The binder covers a patch of strands, loops and helical turns on a WYL domain-containing protein from Alphaproteobacteria, where hydrophobic side chains lie alongside charged ones. It is a nanobody, numbered sequentially along its chain. All structures and binding changes here come from a computer model's assessment of each variant, not from measurement.

Target sequence: MGAMEPALLPAFETAFLQQLHLRFQYCDAKGGVTSRIVEPQAMLILPPLWYLVAWDPARKDFRHFRMDRIKKPDYIQNTTFRRRHVPFEDNVRPVRDLPR

Starting nanobody, the initial lead: QVQLVESGGGLVQPGGRLRLSCAASGFTSDDITMQWYRQSPGTERELVAAIDMDEGGADYGDSVKGRFTISRDNAKTTVYLEMNSLKPEDTATYYCSAIHNFKLYWGRGTQVTVSS

This is the structural model for those sequences.
Amino acid sequence: MGAMEPALLPAFETAFLQQLHLRFQYCDAKGGVTSRIVEPQAMLILPPLWYLVAWDPARKDFRHFRMDRIKKPDYIQNTTFRRRHVPFEDNVRPVRDLPR
Amino acid sequence: QVQLVESGGGLVQPGGRLRLSCAASGFTSDDITMQWYRQSPGTERELVAAIDMDEGGADYGDSVKGRFTISRDNAKTTVYLEMNSLKPEDTATYYCSAIHNFKLYWGRGTQVTVSS
């Protein structure tokens, strides 16, 4: 597990609140790097792991991404999306309700 | 309906080994992260290991890195935790957890006790 890039939370916040696409490089556990453009929707926090929950337009589905594997996050000023209903808010156990 | 069933816990001597299994059912895709957490009485829950079922990326808590290995069997939707060089401080209830479709699931836990 690595440290989250300091720019990630501000970029996520801006893209989420302004409904902009978030762009980043995603580093898998084997050192592979891919470019991703997603519609940020929420965060899922299960300490010490933090996940970005986003709509992936290429897959036409929601994905969760490890926030410590995100590099070079940035938002795209010229694109917007409509908010999507993320079902986790209705059916996901919050981190504070996890077994102690 | 989703279920997570842990097995393989038990009593073992220091330096010993155990293999935990977590069988998951009710998932509709491989877009799942599965993980092991552990908790001892009077402590907060601690991450042991996590694995992405679709990409296979694994991570470990610092206290177990190099001693424990998480692996997957996608045909059975099962993850394994190979625990080597066990120490008394590894004594805990081990919980399987999964993230799928933005839902977080927990198993009932399996006890691991490392004692002479």

The binder's I99, in CDR3, rests against target L44, Y51 and H64. Is I99L a predicted upgrade? No, a downgrade. The model cannot place this candidate reliably. Leucine is just as hydrophobic but branches farther from the backbone, so shape probably matters here.

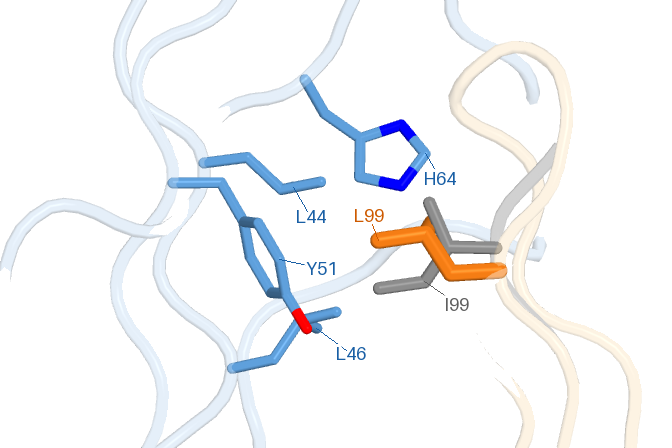
Close-up of I99L near target L44, Y51 and H64, with the old side chain gray, the new one orange and target residues blue. Each close-up shows one of several predicted models, with close polar atoms joined by dashes; the text goes by what most predictions agree on, which may be fewer bonds.

Besides I99's contacts, binder I32 in CDR1 grazes target H64, and N101 in CDR3 grazes target P87. Is I32N/I99D/N101Y predicted to bind more tightly than the current lead? No, more weakly, and its placement is uncertain. A charge in the hydrophobic site at 99 is a plausible cause, though the mutations cannot be separated.

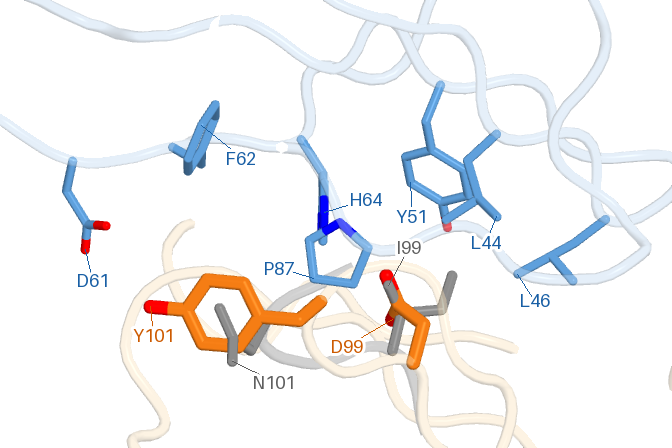
I99D and N101Y near target L44, Y51, H64 and P87.

Binder E55, in CDR2, forms a salt bridge with target R36. Would E55D change predicted binding? Yes, it strengthens it, and this candidate becomes the current lead. D55 hydrogen-bonds to the backbone of target A29, which may suit its shorter reach. The gain comes even though it sits near the like-charged target D28 and binder D54 loses its salt bridge to target R63.

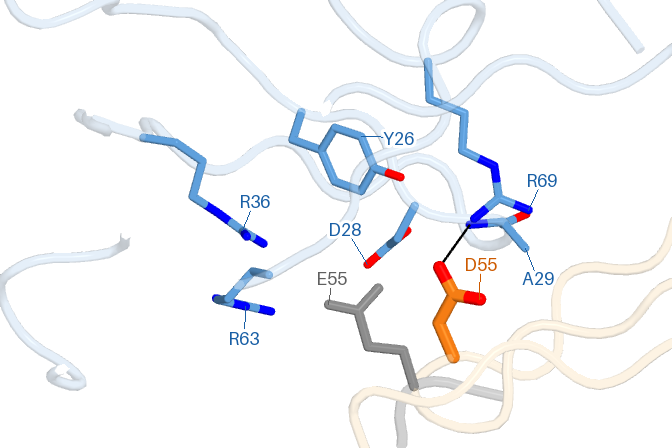
E55D near target D28, A29, R36 and R69.

Binder D55 now lies beside target D28 and bonds to A29. Is predicted binding diminished in the D55I variant? Yes, greatly, and no dependable complex emerges. Isoleucine removes the charge clash but cannot accept the hydrogen bond, which may matter more.

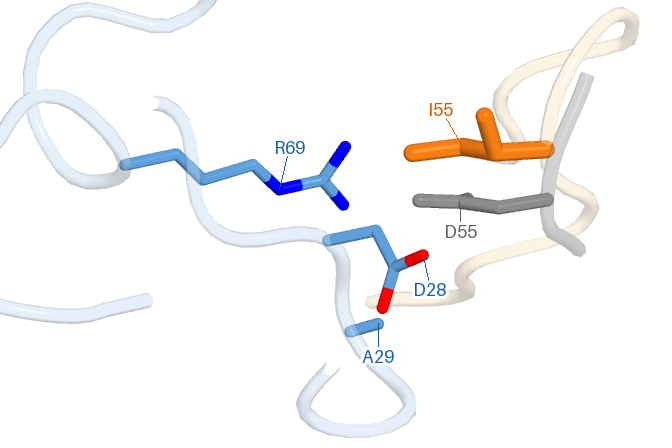
D55I near target D28, A29 and R69.

In the current lead, binder N101 hydrogen-bonds to target D61, leans on F62 and bonds through its backbone to H64. What does N101D do to predicted binding? Nothing notable, so N101 stays. Aspartate keeps the F62 contact but loses the hydrogen bonds and faces D61 with a like charge, suggesting that those bonds contribute little.

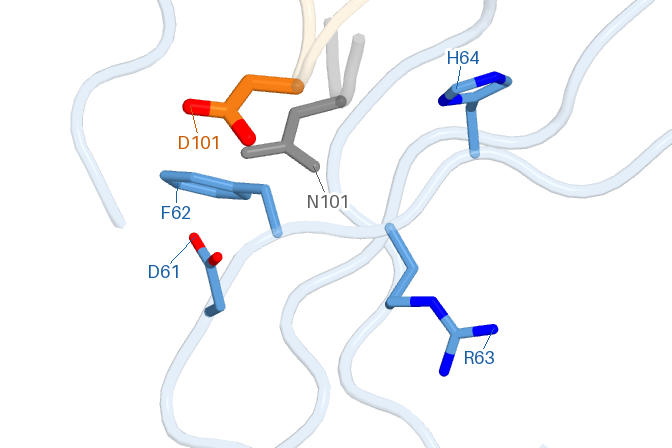
N101D near target D61, F62 and H64.

In CDR3, binder I99 meets target L44, Y51 and H64, while L104 meets L46 and N91. Is I99V/L104Q a predicted upgrade or a downgrade? A large downgrade, with no trustworthy binding position. One side chain shrinks and the other turns polar, and either could weaken the hydrophobic contact.

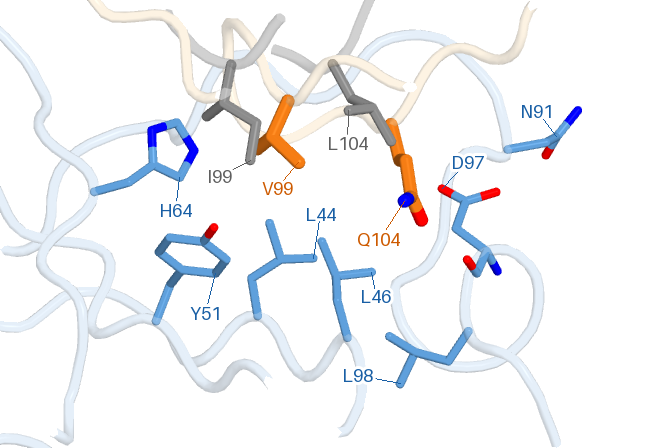
I99V/L104Q near target L44, L46, Y51, H64 and N91.

Binder T33, in CDR1, hydrogen-bonds to target H64. Is T33E an upgrade in the model? Yes, and it is carried forward. E33 lies against target Y51 and H64, and binder Q35 gains contact with target L46 and L49. The longer side chain probably fills the interface better, although binder D31 now nears the acidic target D61.

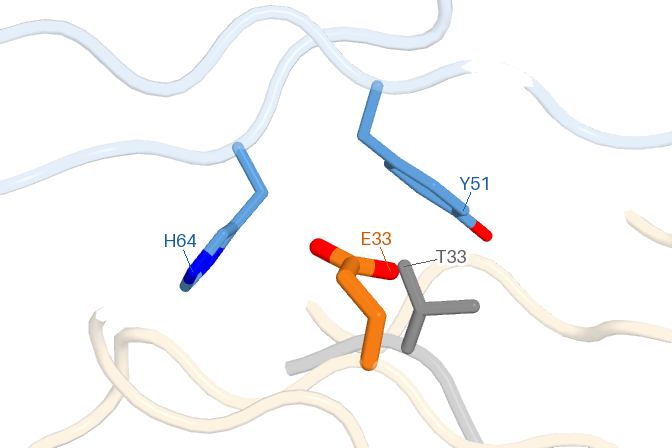
T33E near target Y51 and H64.

Binder A50, in CDR2, only brushes target L49 and R66. Is A50P expected to bind more tightly than the current lead? No, binding is weaker. Proline presses against target M1, L49 and R66, but the binder shifts, bringing its D59 near the like-charged target D68 and taking its Q35 off L46. The rigid ring may disturb the surrounding fit.

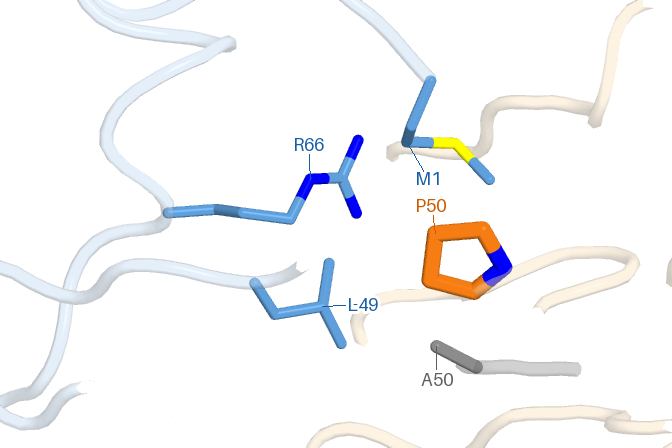
A50P near target M1, L49 and R66.

Binder L104 currently touches target L46. Would L104F make any difference to predicted binding? Essentially none, and the lead stands. The ring reaches target L44, I45, L46 and Y51, but the binder moves, gaining hydrogen bonds at D31 and E33 while losing N101's backbone bond to target H64. Gains and losses may cancel.

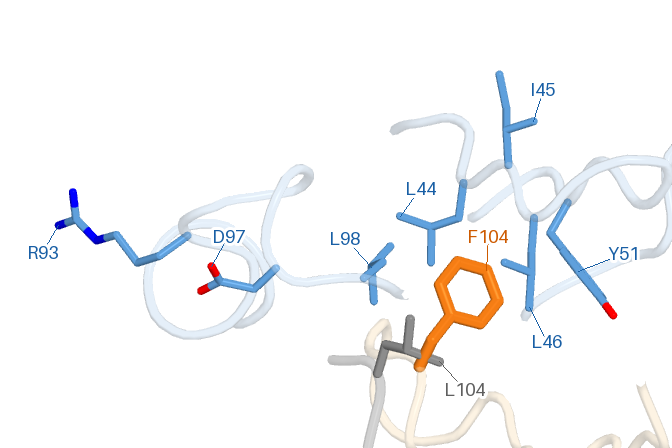
L104F near target L44, I45, L46 and Y51.

Binder D55 sits against target D28 and bonds to the A29 backbone. Does D55E diminish modelled binding? Yes, sharply, and the model finds no convincing arrangement. The charge is unchanged, so length is the likely issue. The starting design accommodated glutamate, so the size of the penalty may depend on T33E.

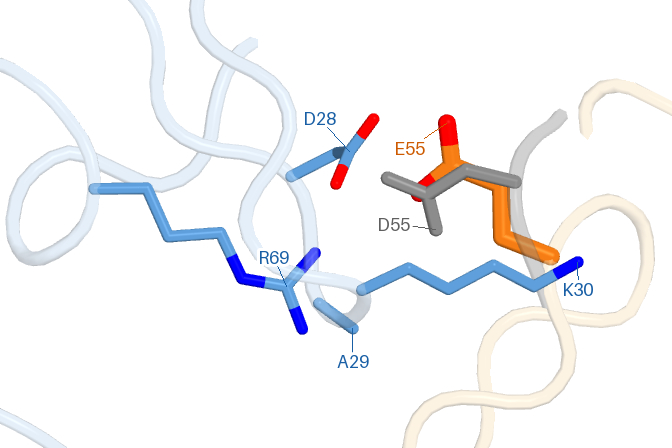
D55E near target D28, A29, K30 and R69.

Binder D54 in CDR2 pairs with target R63, N101 bonds through its backbone to H64, and F102 in CDR3 nestles among target Q41, V53, F62 and V86. What does D54T/N101R/F102L do to predicted binding? It weakens it. R101 gains a salt bridge to target D61, but T54 holds no lasting contact, and L102 offers V53, F62, V86 and P87 a smaller side chain. Either the lost charge or the lost ring could be responsible.

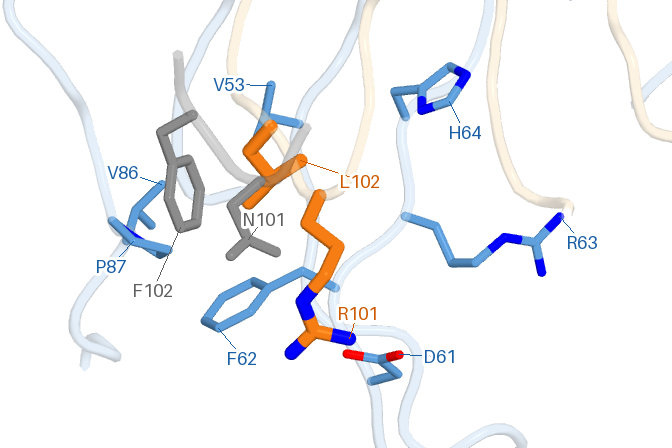
N101R and F102L near target V53, D61, F62, V86 and P87.

Binder D59, in CDR2, forms salt bridges with target R66 and R69, touches M1 and bonds to its backbone. I99 still meets target L44, Y51 and H64, and N101 bonds to H64. Is D59Q/I99W/N101E an upgrade or a downgrade in the model? A steep downgrade, with no reliable docking. Removing the charge at 59 and crowding position 99 are both plausible causes.

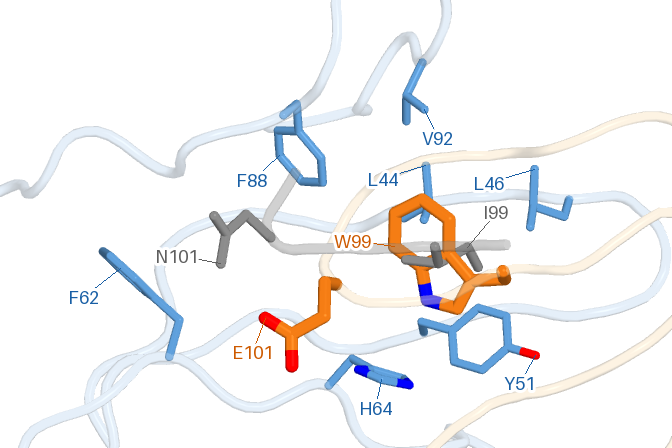
I99W and N101E near target L44, Y51, F62 and H64.

Binder D59 keeps its links to target M1, R66 and R69 in the current lead. Is D59S alone a predicted upgrade? No, a large downgrade. Serine manages only a hydrogen bond to R66, and binder D55 loses its bond to target A29. A negative charge beside these arginines appears important for anchoring CDR2.

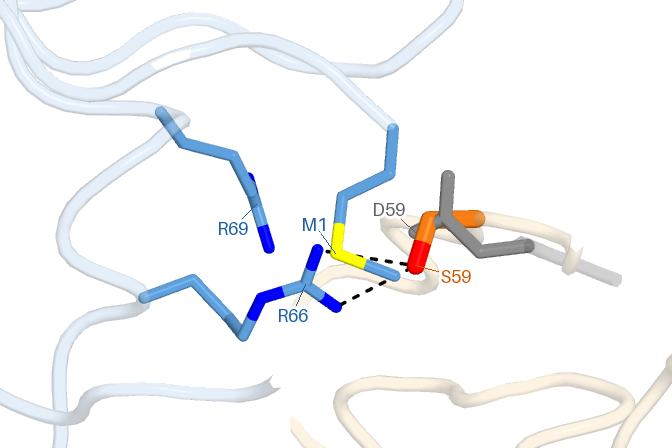
D59S near target M1, R66 and R69.

Binder G57, in CDR2, scarcely reaches target A29 and R69. Is G57M predicted to bind more tightly? Yes, and it becomes the current lead. Methionine lies across target D28, A29 and R69, probably covering surface that glycine leaves bare. Binder D55 loses both its A29 bond and its charge clash with D28.

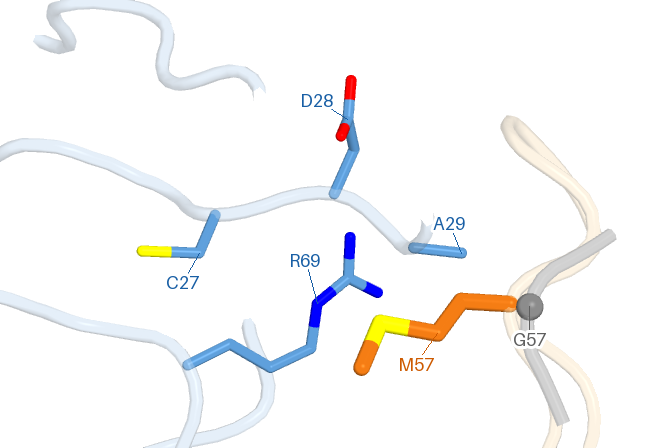
G57M near target D28, A29 and R69.

Binder I32 now has no stable contact, L104 touches target L46, and F102 meets target Q41, V53, F62, V86 and N91. Would I32V/F102W/L104F alter predicted binding? Yes, it strengthens it, and all three mutations are kept. V32 grazes target H64, W102 covers V53, F62, V86 and P87, and F104 spans L44, I45, L46 and Y51. Larger rings plausibly suit these hydrophobic patches, but L104F alone was neutral on an earlier lead, and no single mutation can claim the gain.

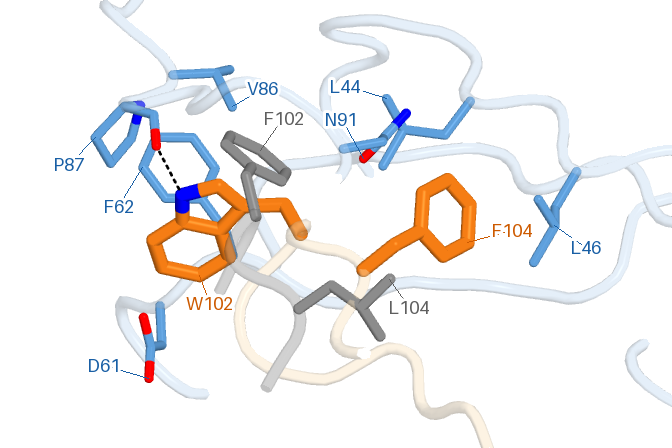
F102W and L104F near target L44, L46, F62, V86 and P87.

Binder G56, in CDR2, lightly brushes target A29. Is predicted binding diminished by G56R? Yes, it is. Arginine finds no steady partner, so contacts explain little. The loop may need glycine's flexibility.

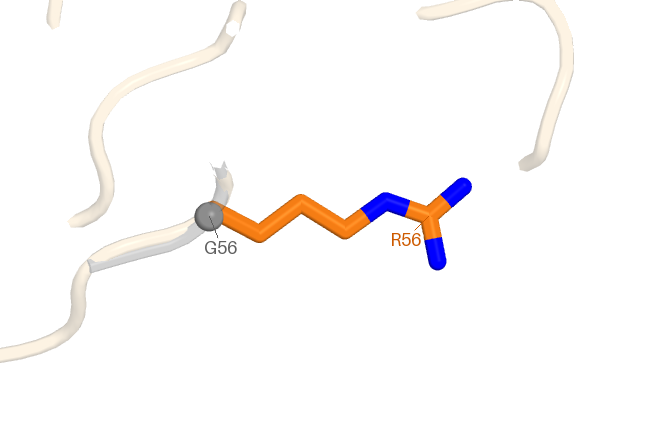
G56R, with no target residue close enough to be drawn.

Neither binder D30, in CDR1, nor N101 has a persistent target contact in the current lead. What does D30R/N101G do to predicted binding? It strengthens it, giving a new lead. R30 still has no steady partner, while G101 restores the backbone hydrogen bond to target H64. Glycine may let CDR3 settle, though the charge reversal at 30 could also contribute.

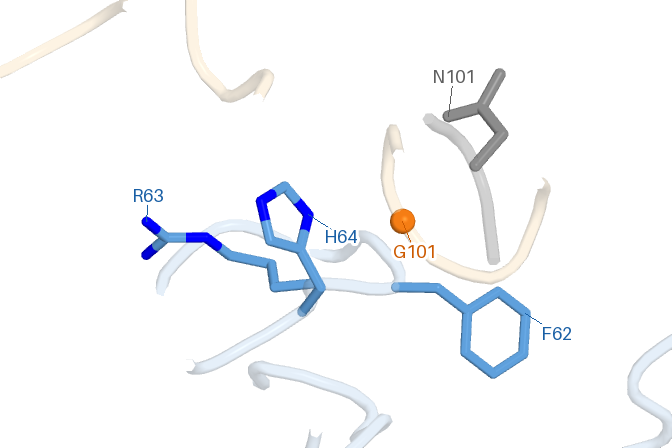
N101G near target F62, R63 and H64.

Binder H100, in CDR3, makes only glancing contact with target H64. Is H100F a predicted upgrade or a downgrade? Neither, a sideways move, so H100 stays. Phenylalanine touches H64 just as faintly, suggesting that this side chain contributes little to the interface.

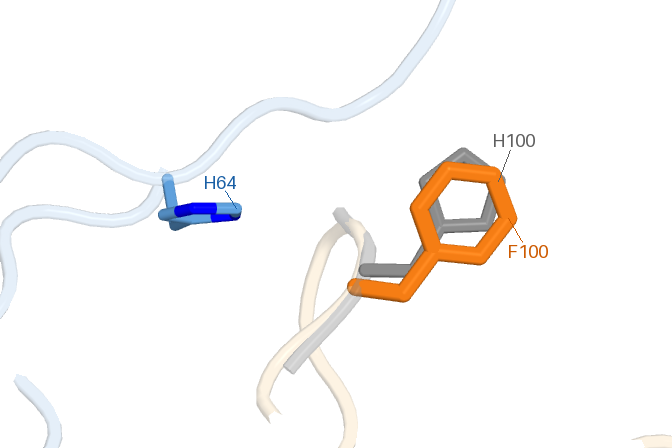
H100F near target H64.

Binder M57 lies across target D28, A29 and R69. Is M57F a predicted upgrade? No, more of a sidegrade, and M57 is retained. Phenylalanine covers the same residues, so either large hydrophobic side chain seems to serve.

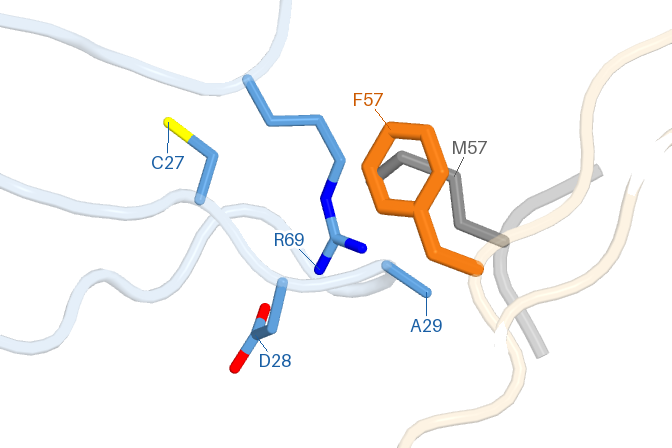
M57F near target D28, A29 and R69.

The best design overall carries D30R/I32V/T33E/E55D/G57M/N101G/F102W/L104F. It is predicted to bind far better than the starting nanobody, with a confidently modelled interface.

Final sequence: QVQLVESGGGLVQPGGRLRLSCAASGFTSRDVEMQWYRQSPGTERELVAAIDMDDGMADYGDSVKGRFTISRDNAKTTVYLEMNSLKPEDTATYYCSAIHGWKFYWGRGTQVTVSS

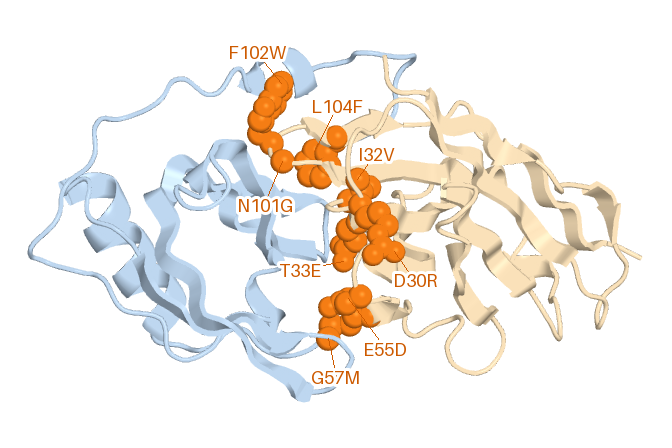
The whole final complex, with the target pale blue, the binder pale orange and side chains that differ from the start as orange spheres.

On the target's hydrophobic surface, the predictions favor isoleucine at binder position 99, against target Y51 and H64. They also favor, as part of a combination, tryptophan at 102 over target F62, V86, P87 and F88, and phenylalanine at 104 over L44, L46 and Y51. Binder framework residues Y37, L47 and W106 extend this cover across the target's L46 to L49 stretch, though they were never varied.

On the target's basic surface, the predictions favor acidic side chains. Binder D59 and E33 pair with target R66, D52 and D55 with R69, and D31 with R63. Of these, D59 and D55 are costly to replace. Position 57 benefits from a large hydrophobic side chain, while glycine at 101, adopted alongside R30, leaves a backbone bond to target H64.

The predictions argue against removing the charge at binder position 59, putting a longer or hydrophobic residue at 55, or introducing proline at 50 or arginine at 56. They also argue against replacing I99, where even leucine weakens modelled binding.